Side chains at the interface between a nanobody and a PIN domain protein

The target is a PIN domain-containing protein from Cyanophyceae, possibly a single domain of it, with this sequence: MIAKLKRLCLDTNVYIIGIQDINSPEAEILRAIGYFDNSTATVTAEIVLSDEIIDQVRRVGKYLWNKDQAGFAIGLIWSHLNFHYVNYSLEWKQELEKIIIDDQIPNEDIEIYLTAKLGESDYFISSNRELIKAIATFKCLTPLEFIDQFLA

Its site is mostly helical, with hydrophobic side chains among polar and charged ones. The binder is a nanobody that starts as: QVQLVETGGGLVQPGGSLRLSCTASGFTVSKSIMNWVRQAPGKGLEWLSGISAKNGFTYYADSVKGRFTISRDNAKNTLYLQMNSLQPDDTAVYFCARLSGGGFFNFFSYWGQGTQVTVSS

Predicted complex (target, then binder):
């Protein structure tokens, strides 16, 4: 049997809430993927990332904490996570055009959606109900649903 | 029982150097994200530096970058802060802190009594 979970994409708020609140479902996911301590990871999936996810974590972290702590939080992504990075490409541009024409994804969420899609994520994890409702093309789970399905 | 004990503080002239030590018991420093923070008189906590568990990735606040160096000695279960080019604004109580899986601002659960550093002419 092949591993069931190869690639996982986390919405920005999973990082932010998970870092900020140790009792959150988001924190449990971050512990499971090894964000805080790689040696205790129980989920070995590649974490799908892009410039947009990193930039959003940086910007929100600078607002909630400060520039230096946001930098350290991002450094932990690079140093602790096993990741698959989605770069800007012709495919990105083509898919962006399709999404804009379809007009189903809120504008502020388009690049997060593209990251998850073009990274070939098995699951996208988010508490954003409007984004989850708008996505028809791959599996989305809330943090609690992911925990119940994969960590229980 | 988790304990962190900071030592190495003292009085130093501007431009001087000090090395702070933080000896840990009840957990393994090399398996934890460890940090230095300080509190100047009448001010809030200021995060200074962190070192990661995996490959020892280090990061510094702009206020101390280039002057302070975080390191660890895994055999002694000890965290260090080498402080060079000290200025009067560096006067504070210095704490080491263990990040325990949530909130950079929530260091209070795992830190020691602190060590006083005074930079004065």
């Amino acid at each position: 049997m092949i591993a069931k979970l190869k690639r996982l994409c986390l919405d920005t708020n999973v990082y932010i809430i998970g870092i900020q609140d140790i009792n959150s479902p988001e924190a449990e996911i971050l512990r499971a993927i090894g964000y805080f301590d790689n040696s205790t990871a129980t989920v070995t999936a590649e974490i799908v990332l892009s410039d947009e996810i990193i930039d959003q974590v940086r910007r929100v972290g600078k607002y909630l904490w400060n520039k230096d702590q946001a930098g350290f939080a991002i450094g932990l992504i690079w140093s602790h996570l096993n990741f698959h990075y989605v770069n800007y490409s012709l495919e990105w541009k083509q898919e962006l055009e399709k999404i804009i024409i379809d007009d189903q994804i809120p504008n502020e969420d388009i690049e997060i959606y593209l990251t998850a899609k073009l990274g070939e994520s098995d699951y996208f994890i988010s508490s954003n109900r409007e984004l989850i409702k708008a996505i028809a093309t791959f599996k989305c789970l809330t943090p609690l649903e992911f925990i119940d399905q994969f960590l229980a | 029982q988790v304990q962190l004990v900071e030592t190495g503080g003292g009085l130093v002239q501007p431009g001087g150097s000090l090395r702070l030590s933080c000896t840990a018991s009840g957990f393994t420093v090399s398996k934890s994200i460890m940090n230095w923070v300080r509190q100047a008189p009448g001010k809030g906590l200021e995060w200074l530096s962190g070192i990661s568990a995996k490959n020892g990735f280090t990061y510094y606040a702009d206020s101390v970058k280039g002057r302070f160096t975080i390191s660890r000695d895994n055999a002694k279960n000890t965290l260090y802060l080498q402080m060079n080019s000290l200025q009067p604004d560096d006067t504070a109580v210095y704490f080491c802190a263990r990040l325990s899986g949530g909130g950079f601002f929530n260091f209070f659960s795992y830190w020691g009594q602190g060590t006083q550093v005074t930079v004065s002419s």

Every structure and outcome here is computed, and none has been tested at the bench. Numbering is sequential along each chain, with no antibody scheme. Each step is compared with the working design, the best so far.

Would p.Ile33Leu, in CDR1, make the binder better?

Prediction: Probably not; it looks worse. Ile33 rests against the target's Phe36, Phe72, Leu76 and His80, whereas the leucine variant cannot be placed with confidence. The two side chains are the same size, so the position of the branch may matter.

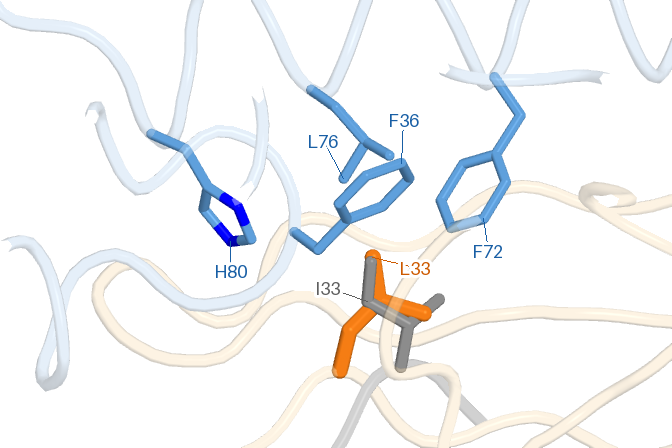
The swap p.Ile33Leu, old side chain gray and new orange, with target Phe36, Phe72, Leu76 and His80 in blue. Only one of the repeated predictions is pictured each time, with dashes for its possible hydrogen bonds; the text counts only contacts that most of the models share.

In your view, do p.Gly101Met, p.Phe104Tyr and p.Phe105Trp, all in CDR3, make the binder stick better?

Prediction: No, they make modelled binding worse. Beforehand, Gly101 only grazes the target, Phe104 lies against target Ile19, Trp65, Gln69, Phe72 and Ala73, and Phe105 meets target Gln20. Afterward there is no reliable pose. Added bulk may be responsible, but no swap can be singled out.

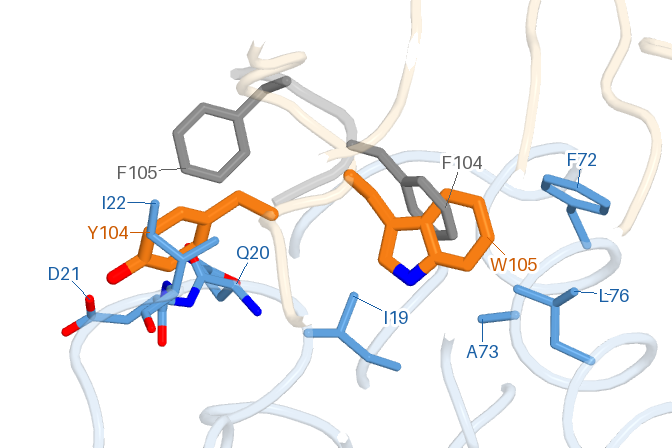
The swaps p.Phe104Tyr and p.Phe105Trp, laid onto the earlier pose near target Ile19, Gln20 and Phe72.

Suppose someone swaps in p.Tyr59Leu in CDR2, with p.Phe104Asn and p.Phe105Gly in CDR3. Is that an upgrade?

Prediction: No, a downgrade. Tyr59 normally covers target Asp68, Gly71 and Phe72. With its ring and both CDR3 rings gone, the binder finds no convincing position, plausibly because too much hydrophobic surface is lost at once.

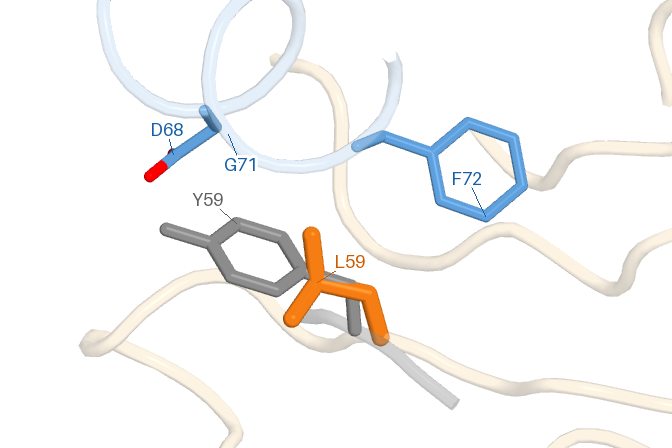
The swap p.Tyr59Leu beside target Asp68, Gly71 and Phe72.

A basic question: what does p.Gly101Leu, in CDR3, do to predicted affinity?

Prediction: It leaves it about the same. Glycine skims target residues including Ile22 and Arg31, and leucine holds no steady contact. Elsewhere, binder Ser52 and Asn55 gain hydrogen bonds to target His80 and the Ser79 backbone respectively, while binder Ile33 loses touch with that histidine. These changes may cancel, and the start remains the working design.

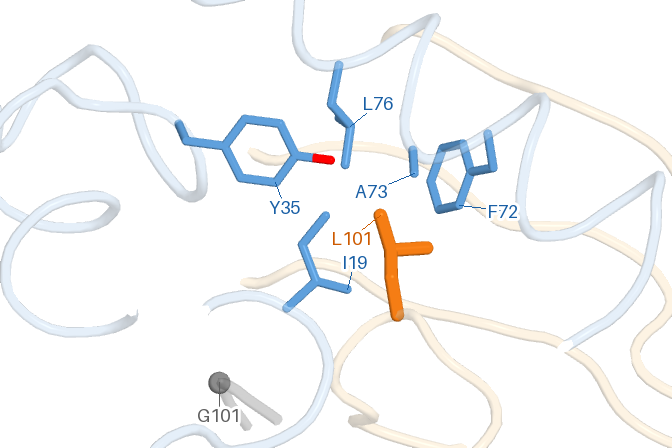
The swap p.Gly101Leu, with the old binder laid onto the new pose, near target Ile19, Tyr35 and Phe72.

True or false: with p.Leu99Asn, in CDR3, the binder is expected to bind less well than the working design?

Prediction: False; it is expected to bind better, and the swap is kept. Neither side chain has a steady target contact. Binder Asn55 gains a hydrogen bond to the backbone of target Ser79, and binder Ile33 leaves target His80. Both shifts also appear in the previous step, so contacts do not explain the gain.

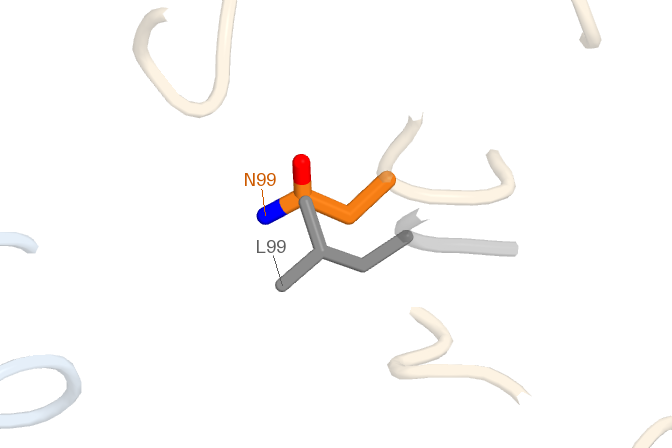
The swap p.Leu99Asn, with no target residue close enough to draw.

Can you determine whether modelled binding rises after p.Phe105Thr in CDR3?

Prediction: It falls. In the working design Phe105 now leans on target Gln69, which threonine scarcely reaches. A small polar side chain probably cannot replace the broad face of the ring.

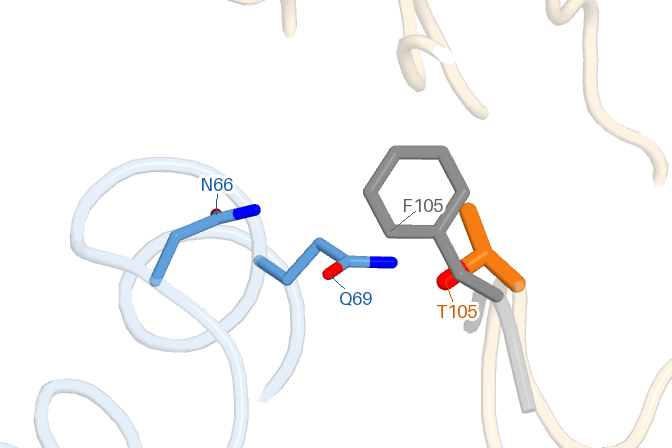
The swap p.Phe105Thr beside target Asn66 and Gln69.

Would p.Tyr59Thr in CDR2, with p.Phe104Tyr and p.Phe105Tyr in CDR3, make the binder better?

Prediction: Probably not; it looks far worse, with no trustworthy pose. Threonine removes the ring over target Asp68, Gly71 and Phe72. The tyrosines add hydroxyls where Phe104 meets target Gln69, Phe72 and Ala73 and Phe105 meets the same glutamine. Burying an unpaired hydroxyl is costly, though any of these swaps could be responsible.

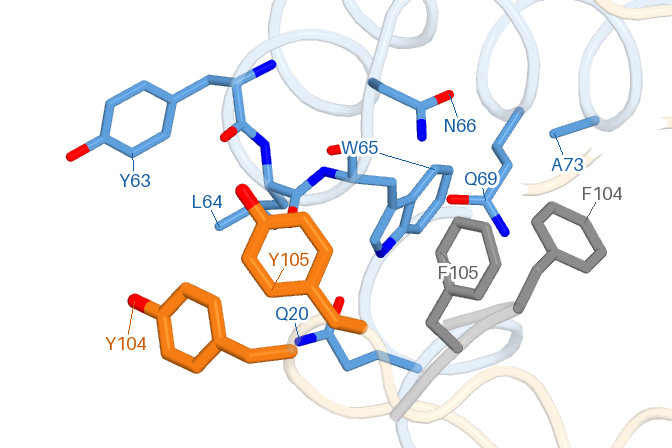
The swaps p.Phe104Tyr and p.Phe105Tyr, laid onto the earlier pose near target Trp65, Gln69 and Ala73.

What is your view of p.Phe104Leu, in CDR3: does it make the binder stick better?

Prediction: Yes, it improves computed binding and joins the working design. Leucine keeps the ring's contacts with target Phe72 and Ala73, gives up Gln69, and reaches Ile19 and Leu76. Its backbone hydrogen-bonds to that of target Ile19, and binder Phe105 gains contact with target Phe72. The smaller hydrophobic side chain seems to let the loop settle more snugly.

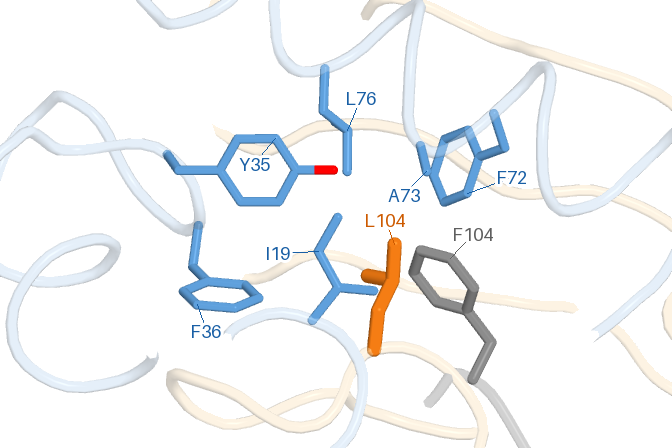
The swap p.Phe104Leu, with the old binder laid onto the new pose, among target Ile19, Phe72, Ala73 and Leu76.

Suppose CDR3 receives p.Gly102Tyr. Would that be an upgrade?

Prediction: No, a downgrade. Glycine brushes target Gly18, Ile22, Arg31 and Phe36, and tyrosine, for all its size, only brushes target Gln20, Asp21 and Ile22. Binder Ile33 regains target His80, but that is not enough. The loop may need glycine's flexibility here.

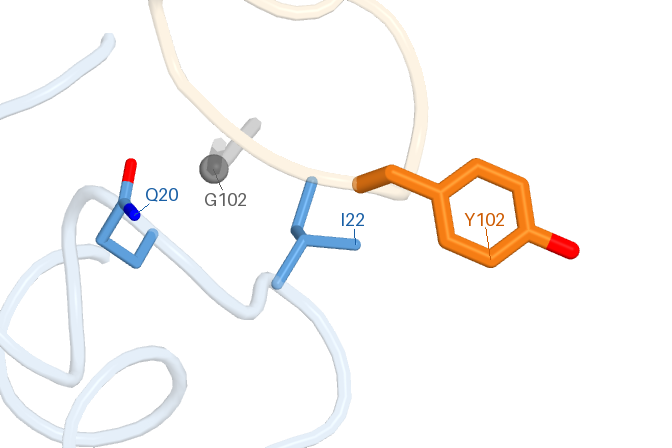
The swap p.Gly102Tyr, with the old binder laid onto the new pose, near target Gln20 and Ile22.

What does p.Phe105Gln, in CDR3, do to expected affinity?

Prediction: It reduces it sharply. Phe105 by now sits against target Trp65, Gln69 and Phe72, and with glutamine the binder's placement becomes uncertain. A flexible amide is probably a poor substitute for a ring among aromatic neighbours.

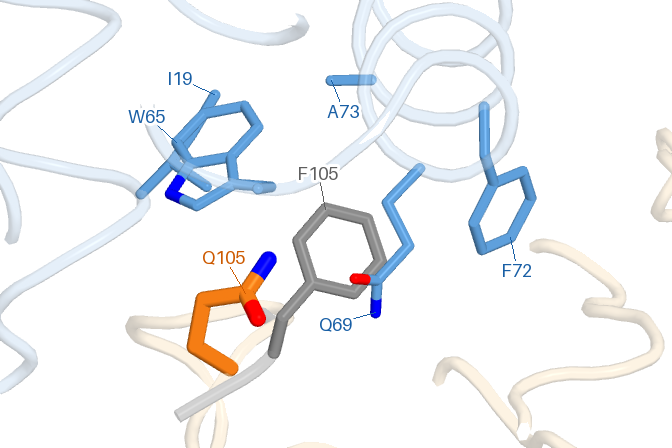
The swap p.Phe105Gln among target Ile19, Trp65, Gln69, Phe72 and Ala73.

True or false: with p.Gly101Phe, in CDR3, predicted binding falls short of the working design's?

Prediction: True, it is predicted to bind less well. The Gly101 backbone now hydrogen-bonds to target Arg31, while phenylalanine loses that bond and merely grazes target Ile22. Leucine is tolerated here in the starting design, so the cost may reflect the ring itself or the loop's changed seating.

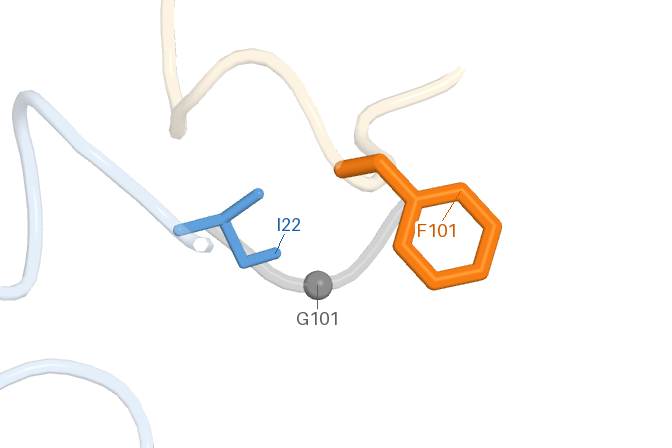
The swap p.Gly101Phe, with the old binder laid onto the new pose, near target Ile22.

Does computed binding rise after p.Asn55Thr in CDR2?

Prediction: No, it falls. Asparagine hydrogen-bonds to the backbone of target Ser79, whereas threonine simply rests against that residue. The lost bond need not be the cause, since a side chain that branches next to the backbone may also strain the loop.

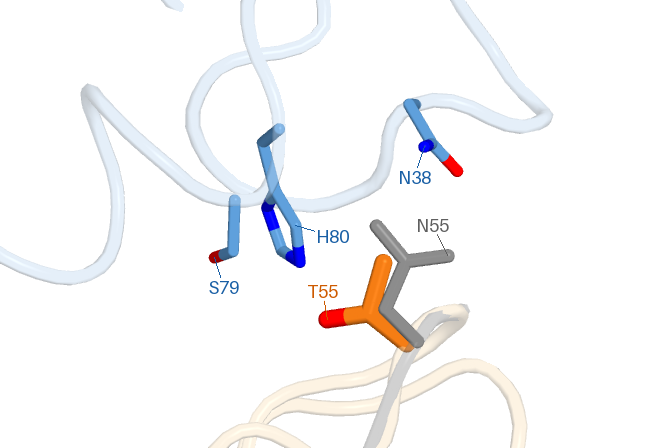
The swap p.Asn55Thr beside target Asn38, Ser79 and His80.

Would p.Lys31Gly in CDR1, with p.Lys54Ser and p.Asn55Gly in CDR2, make the binder better?

Prediction: Probably, yes, and all three are carried forward. Binder position 31 skims target Asp37 before and after. Ser54 gives up lysine's faint touch on target Asn38, and Gly55 gives up the hydrogen bond to target Ser79, which therefore seems dispensable. These contacts do not account for the improvement, and the credit belongs to the set.

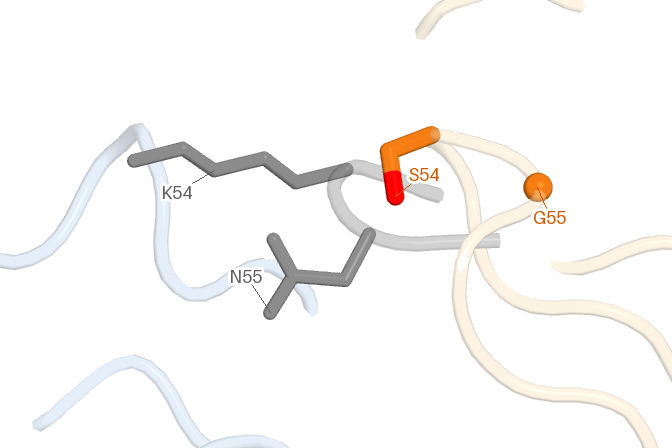
The swaps p.Asn55Gly and p.Lys54Ser, with the old binder laid onto the new pose and no target residue near enough to draw.

Do you think p.Phe57Asp, in CDR2, makes the binder stick better?

Prediction: No, it makes modelled binding much worse. Phe57 lies along a target helix, over Phe72, Gly75, Leu76 and Ser79, where the glycine leaves room for a ring. The aspartate variant has no dependable pose, probably because a short, charged side chain suits this largely nonpolar patch badly.

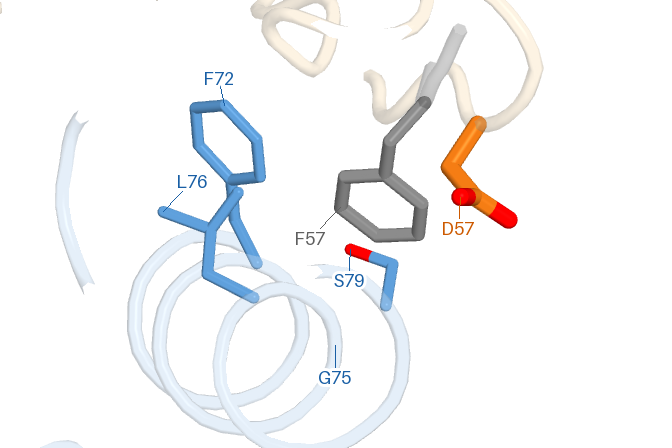
The swap p.Phe57Asp beside target Phe72, Gly75, Leu76 and Ser79.

Suppose p.Ile51Val goes into CDR2, and p.Gly102Ala and p.Phe107Tyr into CDR3. Is that an upgrade?

Prediction: No, a downgrade. Binder positions 51 and 107 keep their glancing contacts with target Phe72 and Gln69 respectively. Gly102, however, now forms a backbone-to-backbone hydrogen bond with target Asp21, which alanine lacks. That fits a preference for glycine, although this step does not isolate it.

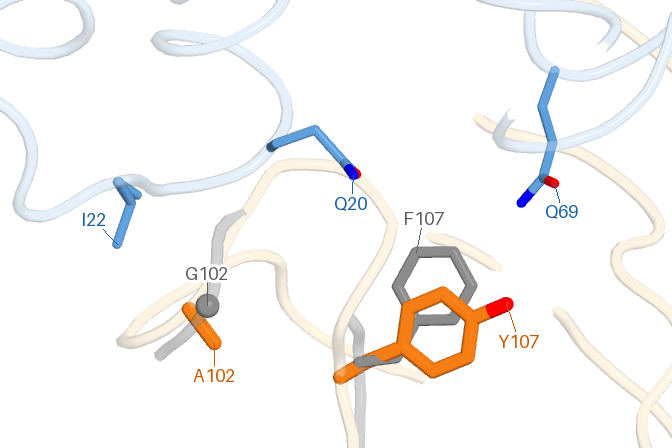
The swaps p.Gly102Ala and p.Phe107Tyr near target Gln20, Ile22 and Gln69.

What do p.Phe57His in CDR2 and p.Gly103Leu and p.Phe105Tyr in CDR3 together do to predicted affinity?

Prediction: They reduce it greatly, and the pose becomes unreliable. Phe57 on the target helix and Phe105, now against target Ile19, Trp65, Gln69, Phe72 and Ala73, both give way to more polar rings. Leucine adds bulk where Gly103 skims target Ile19 through Ile22. Polarity, crowding or both may be at work.

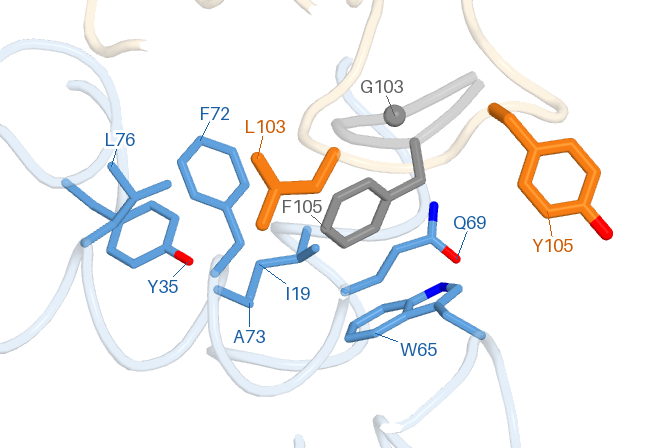
The swaps p.Gly103Leu and p.Phe105Tyr, laid onto the earlier pose near target Ile19, Trp65 and Phe72.

True or false: with p.Ile33Phe in CDR1, plus p.Leu104Phe and p.Phe105Gly in CDR3, expected binding drops below the working design's?

Prediction: True, and by a wide margin. Ile33 and Leu104 both nestle against target Phe36 and Leu76, so enlarging them may crowd that patch, while glycine strips the ring from beside target Trp65. No credible pose emerges, and the effects cannot be separated.

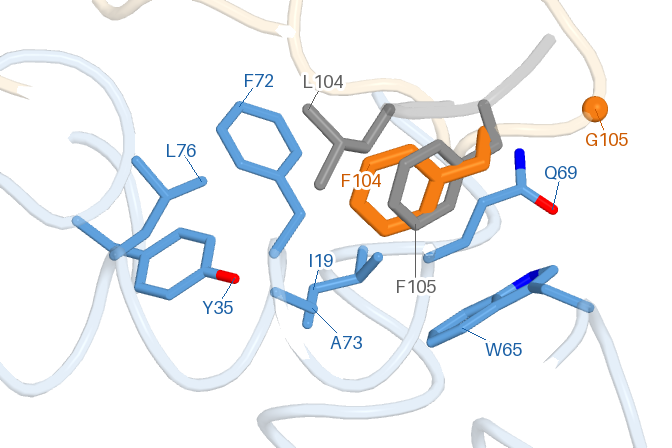
The swaps p.Leu104Phe and p.Phe105Gly, laid onto the earlier pose near target Ile19, Trp65 and Leu76.

Can you tell whether computed binding rises after p.Phe57Gln in CDR2?

Prediction: It falls steeply. The ring's fit over target Phe72, Gly75, Leu76 and Ser79 gives way to an uncertain placement. Neutral glutamine fares badly, as aspartate does, which suggests that losing the hydrophobic ring matters even without added charge.

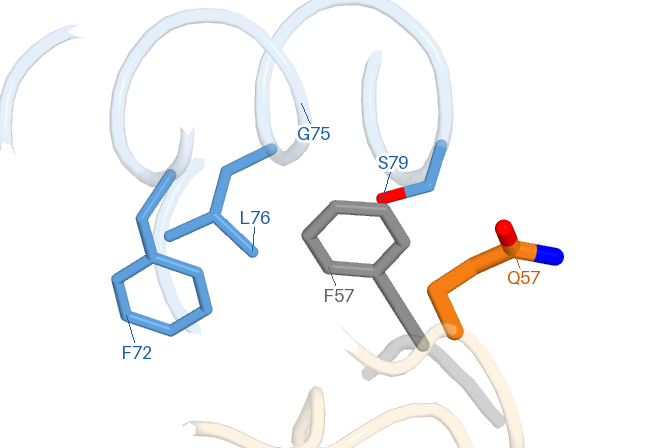
The swap p.Phe57Gln beside target Phe72, Gly75, Leu76 and Ser79.

The best design overall carries p.Lys31Gly, p.Lys54Ser, p.Asn55Gly, p.Leu99Asn and p.Phe104Leu. It ranks far above the start, with a confidently predicted interface, and reads: QVQLVETGGGLVQPGGSLRLSCTASGFTVSGSIMNWVRQAPGKGLEWLSGISASGGFTYYADSVKGRFTISRDNAKNTLYLQMNSLQPDDTAVYFCARNSGGGLFNFFSYWGQGTQVTVSS

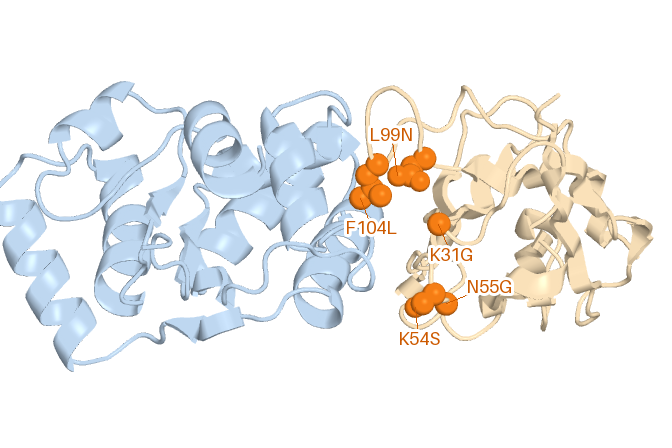
The whole final complex, target pale blue and binder pale orange, with side chains that differ from the start as orange spheres.

So what does this target want? The predictions favor well-fitted hydrophobic side chains around its Phe72 and Leu76. On the binder, that means isoleucine at 33, phenylalanine at 57 along the target helix, leucine over phenylalanine at 104, and phenylalanine at 105 beside target Trp65. Binder Tyr59 and framework Trp47 also cover target Phe72, and framework Asp62 forms a salt bridge with target Lys67, though no step tests these individually.

The predictions also favor a CDR3 whose backbone bonds to the target's, from binder Gly102 to Asp21 and from binder Leu104 to Ile19. Away from the close contacts, they prefer asparagine to leucine at binder position 99, and small residues at 31, 54 and 55 as a set. They argue against polar replacements for binder Phe57 or Phe105, leucine at 33, and aromatic bulk at 101 or 102.